Side-chain replacements in a minibinder directed at an Agrobacterium heme-binding protein

The target was a heme-binding protein from Agrobacterium, or possibly one domain of it. Its site spanned helices, strands and loops, with nonpolar side chains lying among charged and polar ones.

Target sequence: MRLFLAGGAMILSATGVAAAETKQFLTLADATTMAEACLKHQSKAKYKPINVVIVDDGGNIVLTNRQDGACKACGDIAESKARTAALFDDATRSFELKAYGKNKDGEAAEMPGIALVPGLIAFPGGVPIHSGGTVIGGIGVSGASGDEDEQCAIAAIGAFQASQH

Starting minibinder, 90 residues: RRLRAPDEDGDYALFGEDEPAPFTPEEARGVVEGYIEEPSDYGGLDIDERAEVYAEALGVDVEEFKELVEEIREAPDTEEKDEVAEEFLD

Folding the sequences together gives this model.
């Protein structure tokens, strides 16, 4: 390392070490596109009415849509699914496996305490939203079966990715 | 593809004709790219379990989904990816 210059050479060494990572921001327009895709999927598949919640990477609500007739608790559950997915960068289905441990080999099922984390949801219907390999938010769906909720979330992810190219 | 009559007994064409509209090629490509964007190598769902989830969302067999994923990965641009998805949905 060279410490010289009229100050200049030192700058190059410092600037060559690292740079802040660039990250896409999840916009309201993105969240609207995603929610509409999930609601379209529900309408085609005709399962029970749902609540869709989309959060940013900090777990803050960007959008919530409740279909008429969605269960009274489904808004809170969908929000918790979205936050779990965004903050842990993992589908809420994987926390079901970690908490209850059905088919894991070796150290399977060793995290039953994770289901006790306040606000964590350990069953399907929450999925992280990625751009460029980095989590930028989460989507949570509640009102139908866990599988149906997750399929709706996947349809929303698909619409987001399609809009990105 | 979804329109193939598996049996000779079939009024299977009626199912294909009267079913709700399938995913568009762009929507199907988007679902595949969602699968590709998710990290596959940390705890929780492994890559095969995730493929099953995404295949179910598209309403296709998981082995067909895995083939679509590889064709999408190999396509040089978005237009080619959409063509691959279109042929897959046909």

All complexes were modeled, and every binding outcome was a prediction drawn from those models rather than a measurement. In each round, a script applied one or more replacements to the running best, and the variant was compared with it.

Round 1 combined F23Y, E38V and L45R in the binder's loops. Phe23 had grazed target His41, Glu38 had rested on target His130, and Leu45 had lain against target Arg93 and Ser94. The combination was predicted to impair binding and was dropped. No reliable pose emerged, and no single replacement could be blamed.

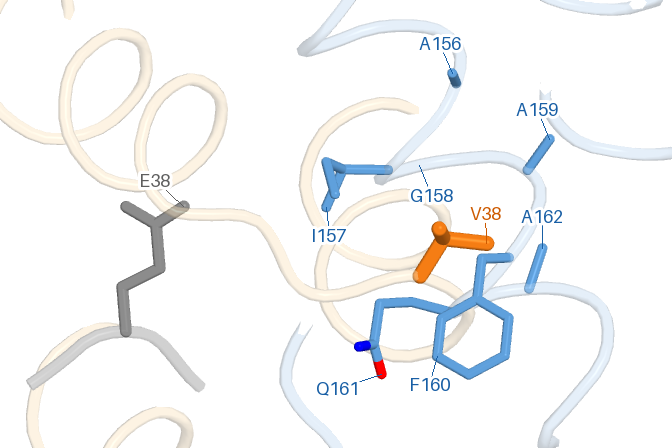
E38V overlaid on the earlier pose, with the old side chain gray, the new one orange and target residues Ala156 to Ala162 blue. Here and below, any dashes link polar atoms that lie close in one sampled model; a bond that most other predictions lack is treated as absent in the text.

Round 2 tested E33Q in the first helix, where Glu33 had brushed target Gln161 and His165. Predicted binding was essentially unchanged, so the starting design stayed. In a different pose, Gln33 met target Ala162 and hydrogen-bonded to target His165, for no net benefit.

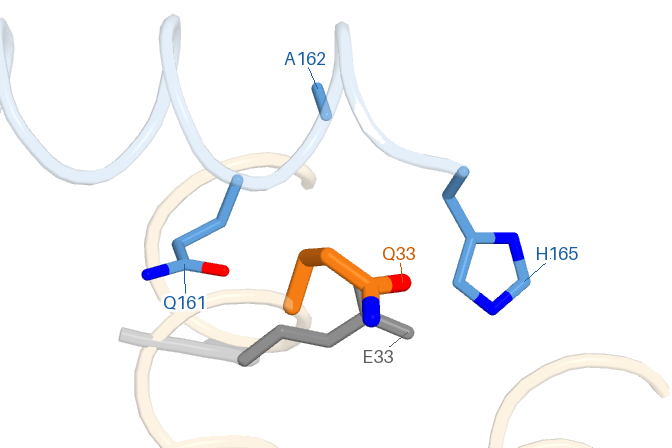
E33Q with target Gln161, Ala162 and His165.

In round 3, F23Y alone altered the loop residue that skimmed target His41. It was predicted to destabilize the complex severely and was discarded. The binder could not be placed with confidence. The added hydroxyl may have been hard to accommodate, although the contacts did not show why.

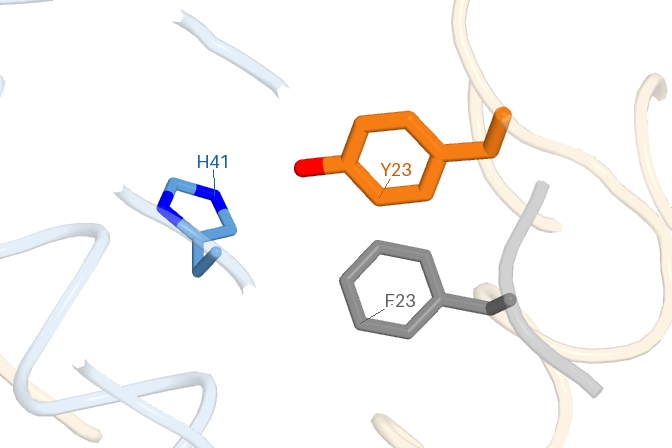
F23Y overlaid on the earlier pose, beside target His41.

Round 4 brought G30S and G34R to the first helix and G44Q to a loop. Both helical glycines had lightly touched the target around Ile157 and Gln161, while Gly44 had skirted target Asp90, Ser94 and Lys98. This set was predicted to impair binding greatly and was rejected. No dependable pose remained, perhaps because at least one glycine had left no room for a side chain.

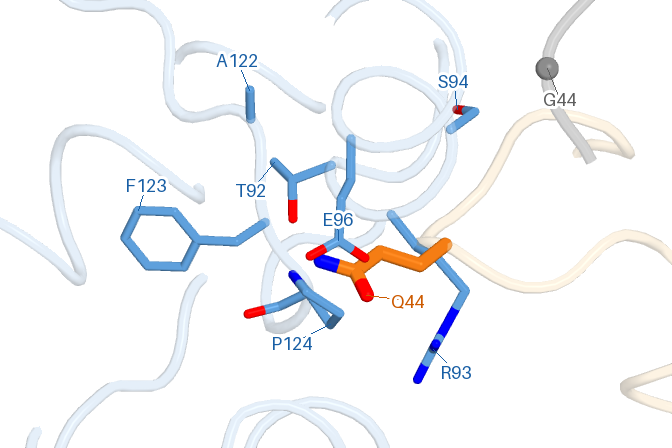
G44Q overlaid on the earlier pose, near target residues including Arg93, Ser94 and Phe123.

Round 5 introduced S40E at a loop position without lasting target contact. The replacement was predicted to improve binding and entered the running best. Glu40 made no steady contact either, but binder Tyr42 gained target Ala91, Pro128 and His130, while binder Pro39 left His130. The benefit was probably indirect, arising from an adjustment of the loop.

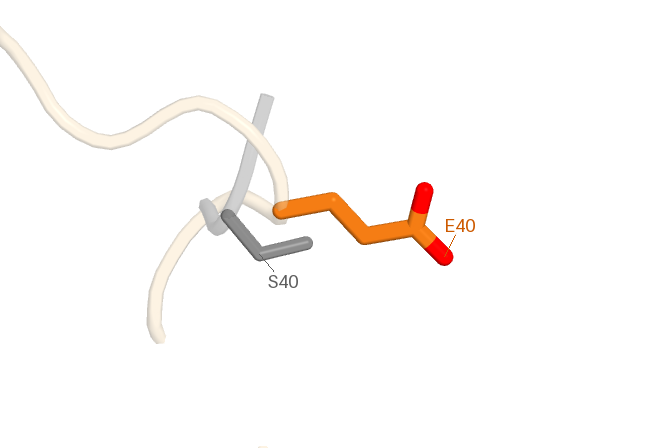
S40E, with no target residue near enough to draw.

Round 6 reversed a charge in the second helix with E56R. Glu56 had sat near the similarly charged target Asp147. Modeling predicted that this would stabilize the complex, and it was kept. In a shifted pose, Arg56 lay against target Arg93 despite their shared charge, and binder Phe23 settled on target His41. Relief of the repulsion from Asp147 plausibly outweighed the new one.

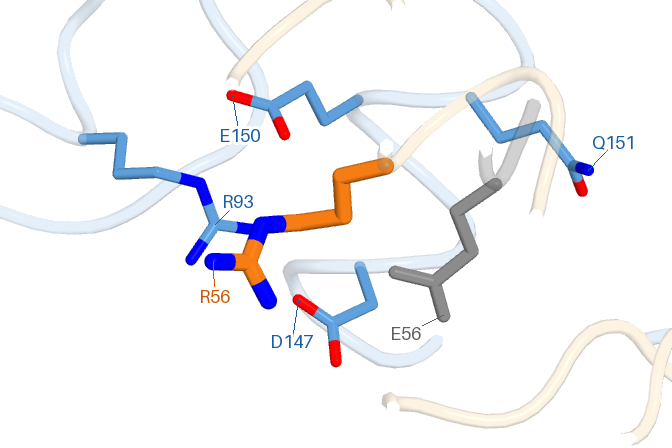
E56R among target Arg93, Asp147, Glu150 and Gln151.

In round 7, E38Y replaced a loop glutamate that by then only grazed target His130. It was predicted to impair binding sharply and was set aside. Tyr38 scarcely reached target Gln161, and the displaced binder lost contacts with target Gly133, Ala162 and His165. A bulky ring seemed to suit this position less than a flexible carboxylate.

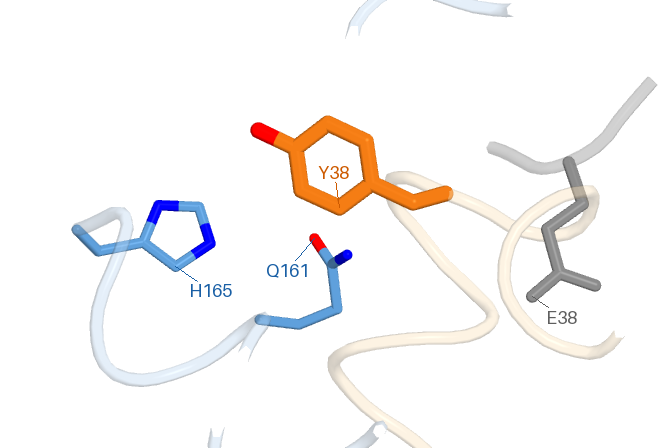
E38Y near target Gln161 and His165, with the old binder overlaid on the new pose.

Round 8 joined the loop replacements P22D and D41A with G34F in the first helix. Pro22 had rested on target His41, Gly34 had brushed target Gln161, and Asp41 had lacked a steady partner. Together they were predicted to improve binding, and all were carried forward. As the pose shifted, Asp22 met target His41 and Lys44, and Phe34 covered target His130, Ile157 and Gln161. Ala41 touched target Pro128 and formed a backbone-to-backbone hydrogen bond with target Ala91, while binder Glu38 bonded to the backbone of target Gly132 and Gly133. Added nonpolar burial and a closer loop fit may both have helped, but their shares were not separable.

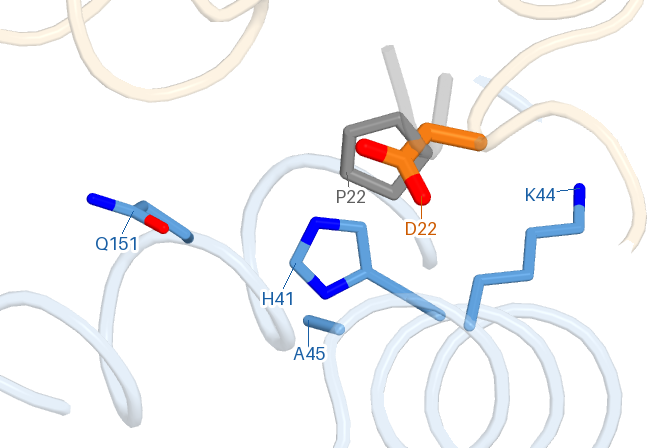
P22D with target His41, Lys44, Ala45 and Gln151.

Round 9 made A41Q, enlarging the loop residue held against target Ala91 and Pro128. The variant was predicted to destabilize the complex greatly, so alanine stayed. Gln41 kept neither contact, and binder Glu38 lost its bonds to the target backbone. The close approach of the two chains probably required a small side chain.

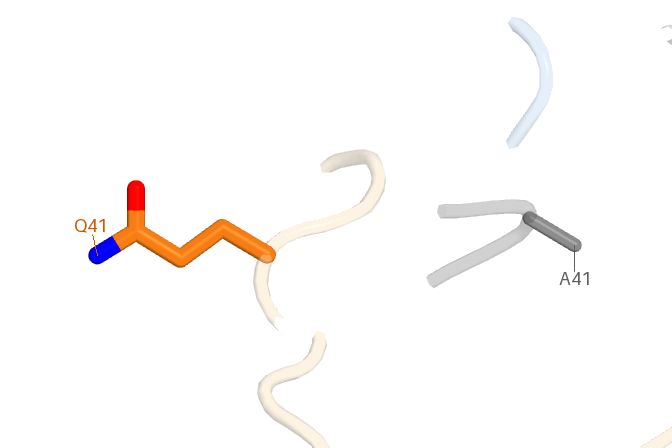
A41Q, with the old binder overlaid on the new pose and no target residue near enough to draw.

Round 10 paired E26A and F34L in the first helix. Glu26 had skimmed target Ala162, and Phe34 had covered target His130, Ile157 and Gln161. The pair was predicted to impair binding and was not retained. Leu34 no longer reached His130, and binder Ala41 lost its hold on the target. Leucine may have been too small to stand in for the ring, though E26A could have contributed.

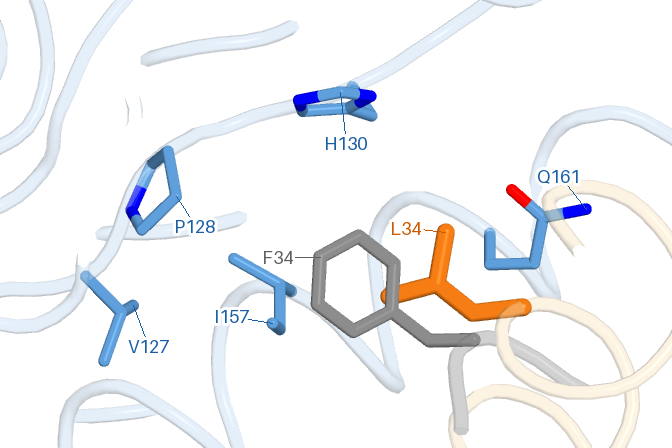
F34L with target Val127, Pro128, His130, Ile157 and Gln161.

Round 11 combined F34L, A41Q and R56S. Phe34 and Ala41 had the contacts just described, and Arg56 by then formed salt bridges with target Asp147 and Glu150. These replacements were predicted to destabilize the complex and were dropped. Leu34 retained only target Gln161, Gln41 had no steady partner, and Ser56 merely grazed target Gln151. Lost packing and charge pairing were likely causes, yet the penalty was smaller than for A41Q alone, so the effects did not simply add.

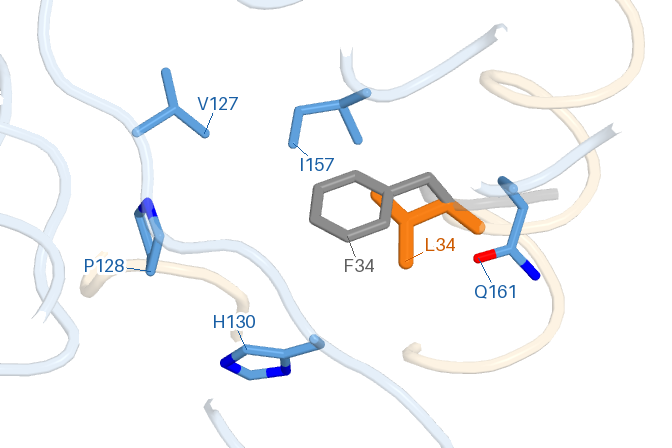
F34L beside target residues including His130, Ile157 and Gln161.

Round 12 applied E27D, Y42D and V53A. Helical Glu27 had touched target Ala159, and helical Val53 target Arg93 and Glu150. In the loop, Tyr42 had lain against target Ala91 and Val127 and hydrogen-bonded to Glu150. The set was predicted to impair binding severely, and the running best stood. No credible pose was obtained. Shorter side chains may have cost packing, and Asp42 may have repelled target Glu150.

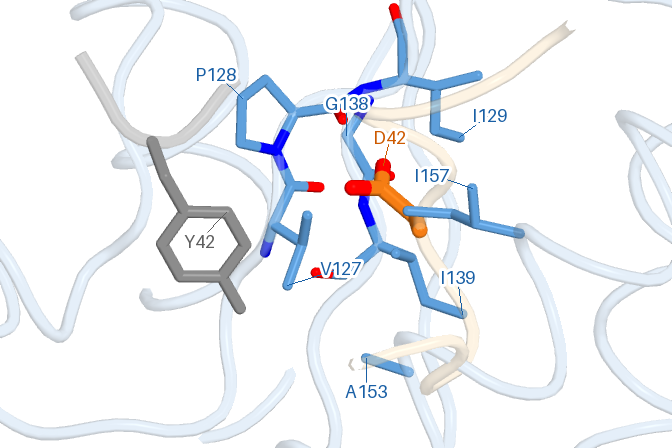
Y42D overlaid on the earlier pose, near target residues including Val127, Pro128 and Ile157.

In round 13, G30Y placed a ring where the first helix passed lightly over target Gly158, Gln161 and Ala162. This was predicted to destabilize the complex strongly and was discarded. The pose became uncertain. Crowding between the facing helices was a likely reason, consistent with the earlier set containing G30S.

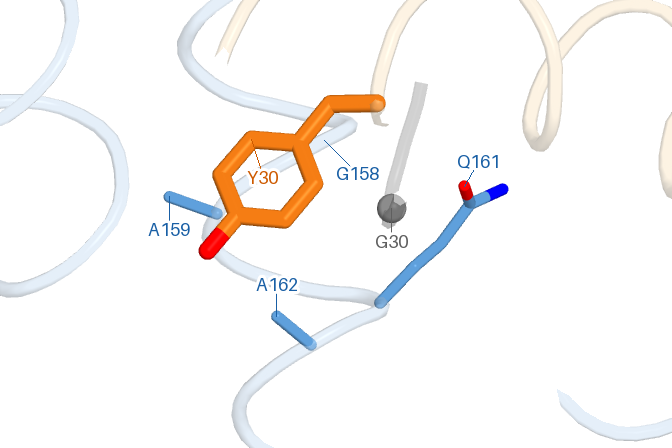
G30Y with target Gly158, Ala159, Gln161 and Ala162.

Round 14 tested R29Y in the same helix, where Arg29 had leaned on target Ala162. Tyrosine was predicted to impair binding greatly, and arginine remained. Tyr29 met target His165 instead, and binder Glu37, Glu38 and Ala41 each lost a hydrogen bond. The accompanying shift in pose apparently cost more than the new contacts supplied.

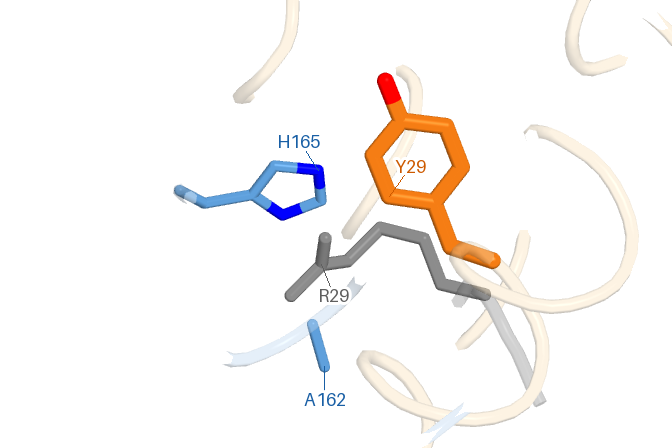
R29Y with target Ala162 and His165.

Round 15 combined D22E and E38L in loops with E49Q in the second helix. Asp22 had touched target His41 and Lys44, Glu38 had hydrogen-bonded to target His130, Gly132 and Gly133, and Glu49 had formed a salt bridge with target Lys102. The prediction was that they would destabilize the complex severely, and none was kept. Glu22 added hydrogen bonds to target Lys40 and His41, but Leu38 and Gln49 had no steady contacts. Those polar losses probably outweighed the gain.

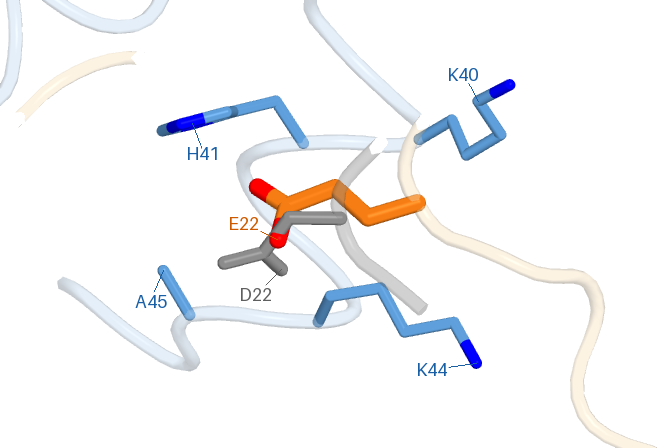
D22E with target Lys40, His41, Lys44 and Ala45.

Round 16 paired Y54F in the second helix with E86R in the fourth. Neither old residue had steady target contact in the running best. The pair was predicted to stabilize the complex and was retained. Phe54 settled against target Ile154 and binder Phe34 gained target Val127, whereas Arg86 found no lasting partner. Removing the hydroxyl may have suited the nonpolar surface, although an indirect effect of E86R could not be excluded.

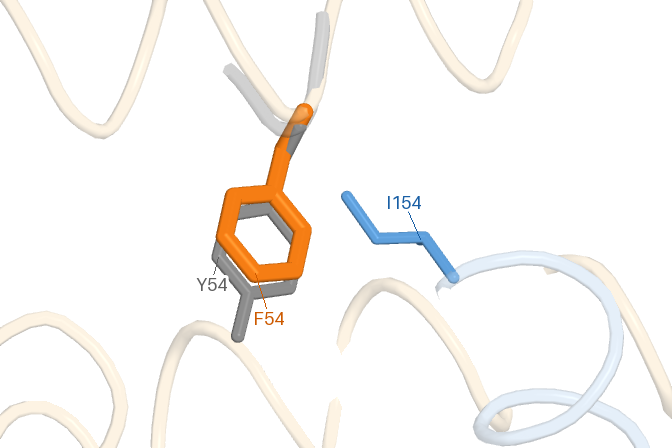
Y54F beside target Ile154.

The best design overall carried P22D, G34F, S40E, D41A, Y54F, E56R and E86R, which together were predicted to improve binding greatly over the start. Its interface was modeled with confidence.

Final sequence: RRLRAPDEDGDYALFGEDEPADFTPEEARGVVEFYIEEPEAYGGLDIDERAEVFARALGVDVEEFKELVEEIREAPDTEEKDEVAREFLD

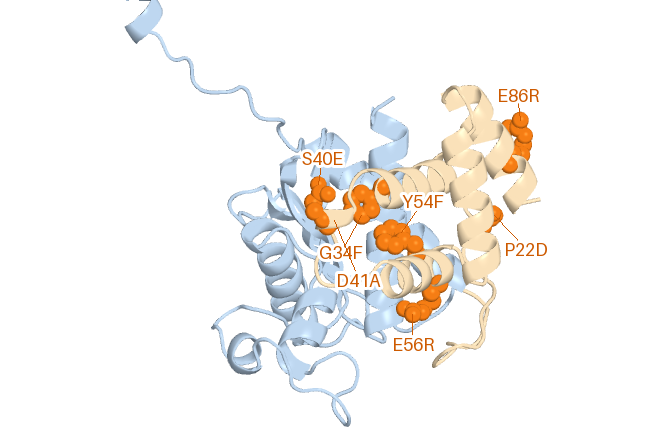
The final complex, with the target pale blue, the binder pale orange and side chains that differ from the start as orange spheres.

Taken together, the predictions favored nonpolar cover for target Val127, Ile154 and Ile157, supplied by binder Val31, Phe34, Tyr42, Phe54 and Ala57. They also favored a closely fitted binder loop, with a small Ala41 against target Ala91, Glu38 hydrogen-bonded to target His130, Tyr42 bonded to target Glu150, and Leu45 resting on target Arg93 and Leu97. Binder Glu40 helped without steady contact. Complementary charges completed the modeled interface, with binder Glu27 facing target Lys40, binder Asp46 and Glu49 facing target Lys102, and binder Arg56 facing target Asp147.

The predictions most clearly disfavored tyrosine in place of binder Phe23, Arg29, Gly30 or Glu38, and glutamine in place of Ala41. Shrinking binder Phe34 or Tyr42 and neutralizing Glu49 or Arg56 also appeared unfavorable, though these replacements were tested only alongside others.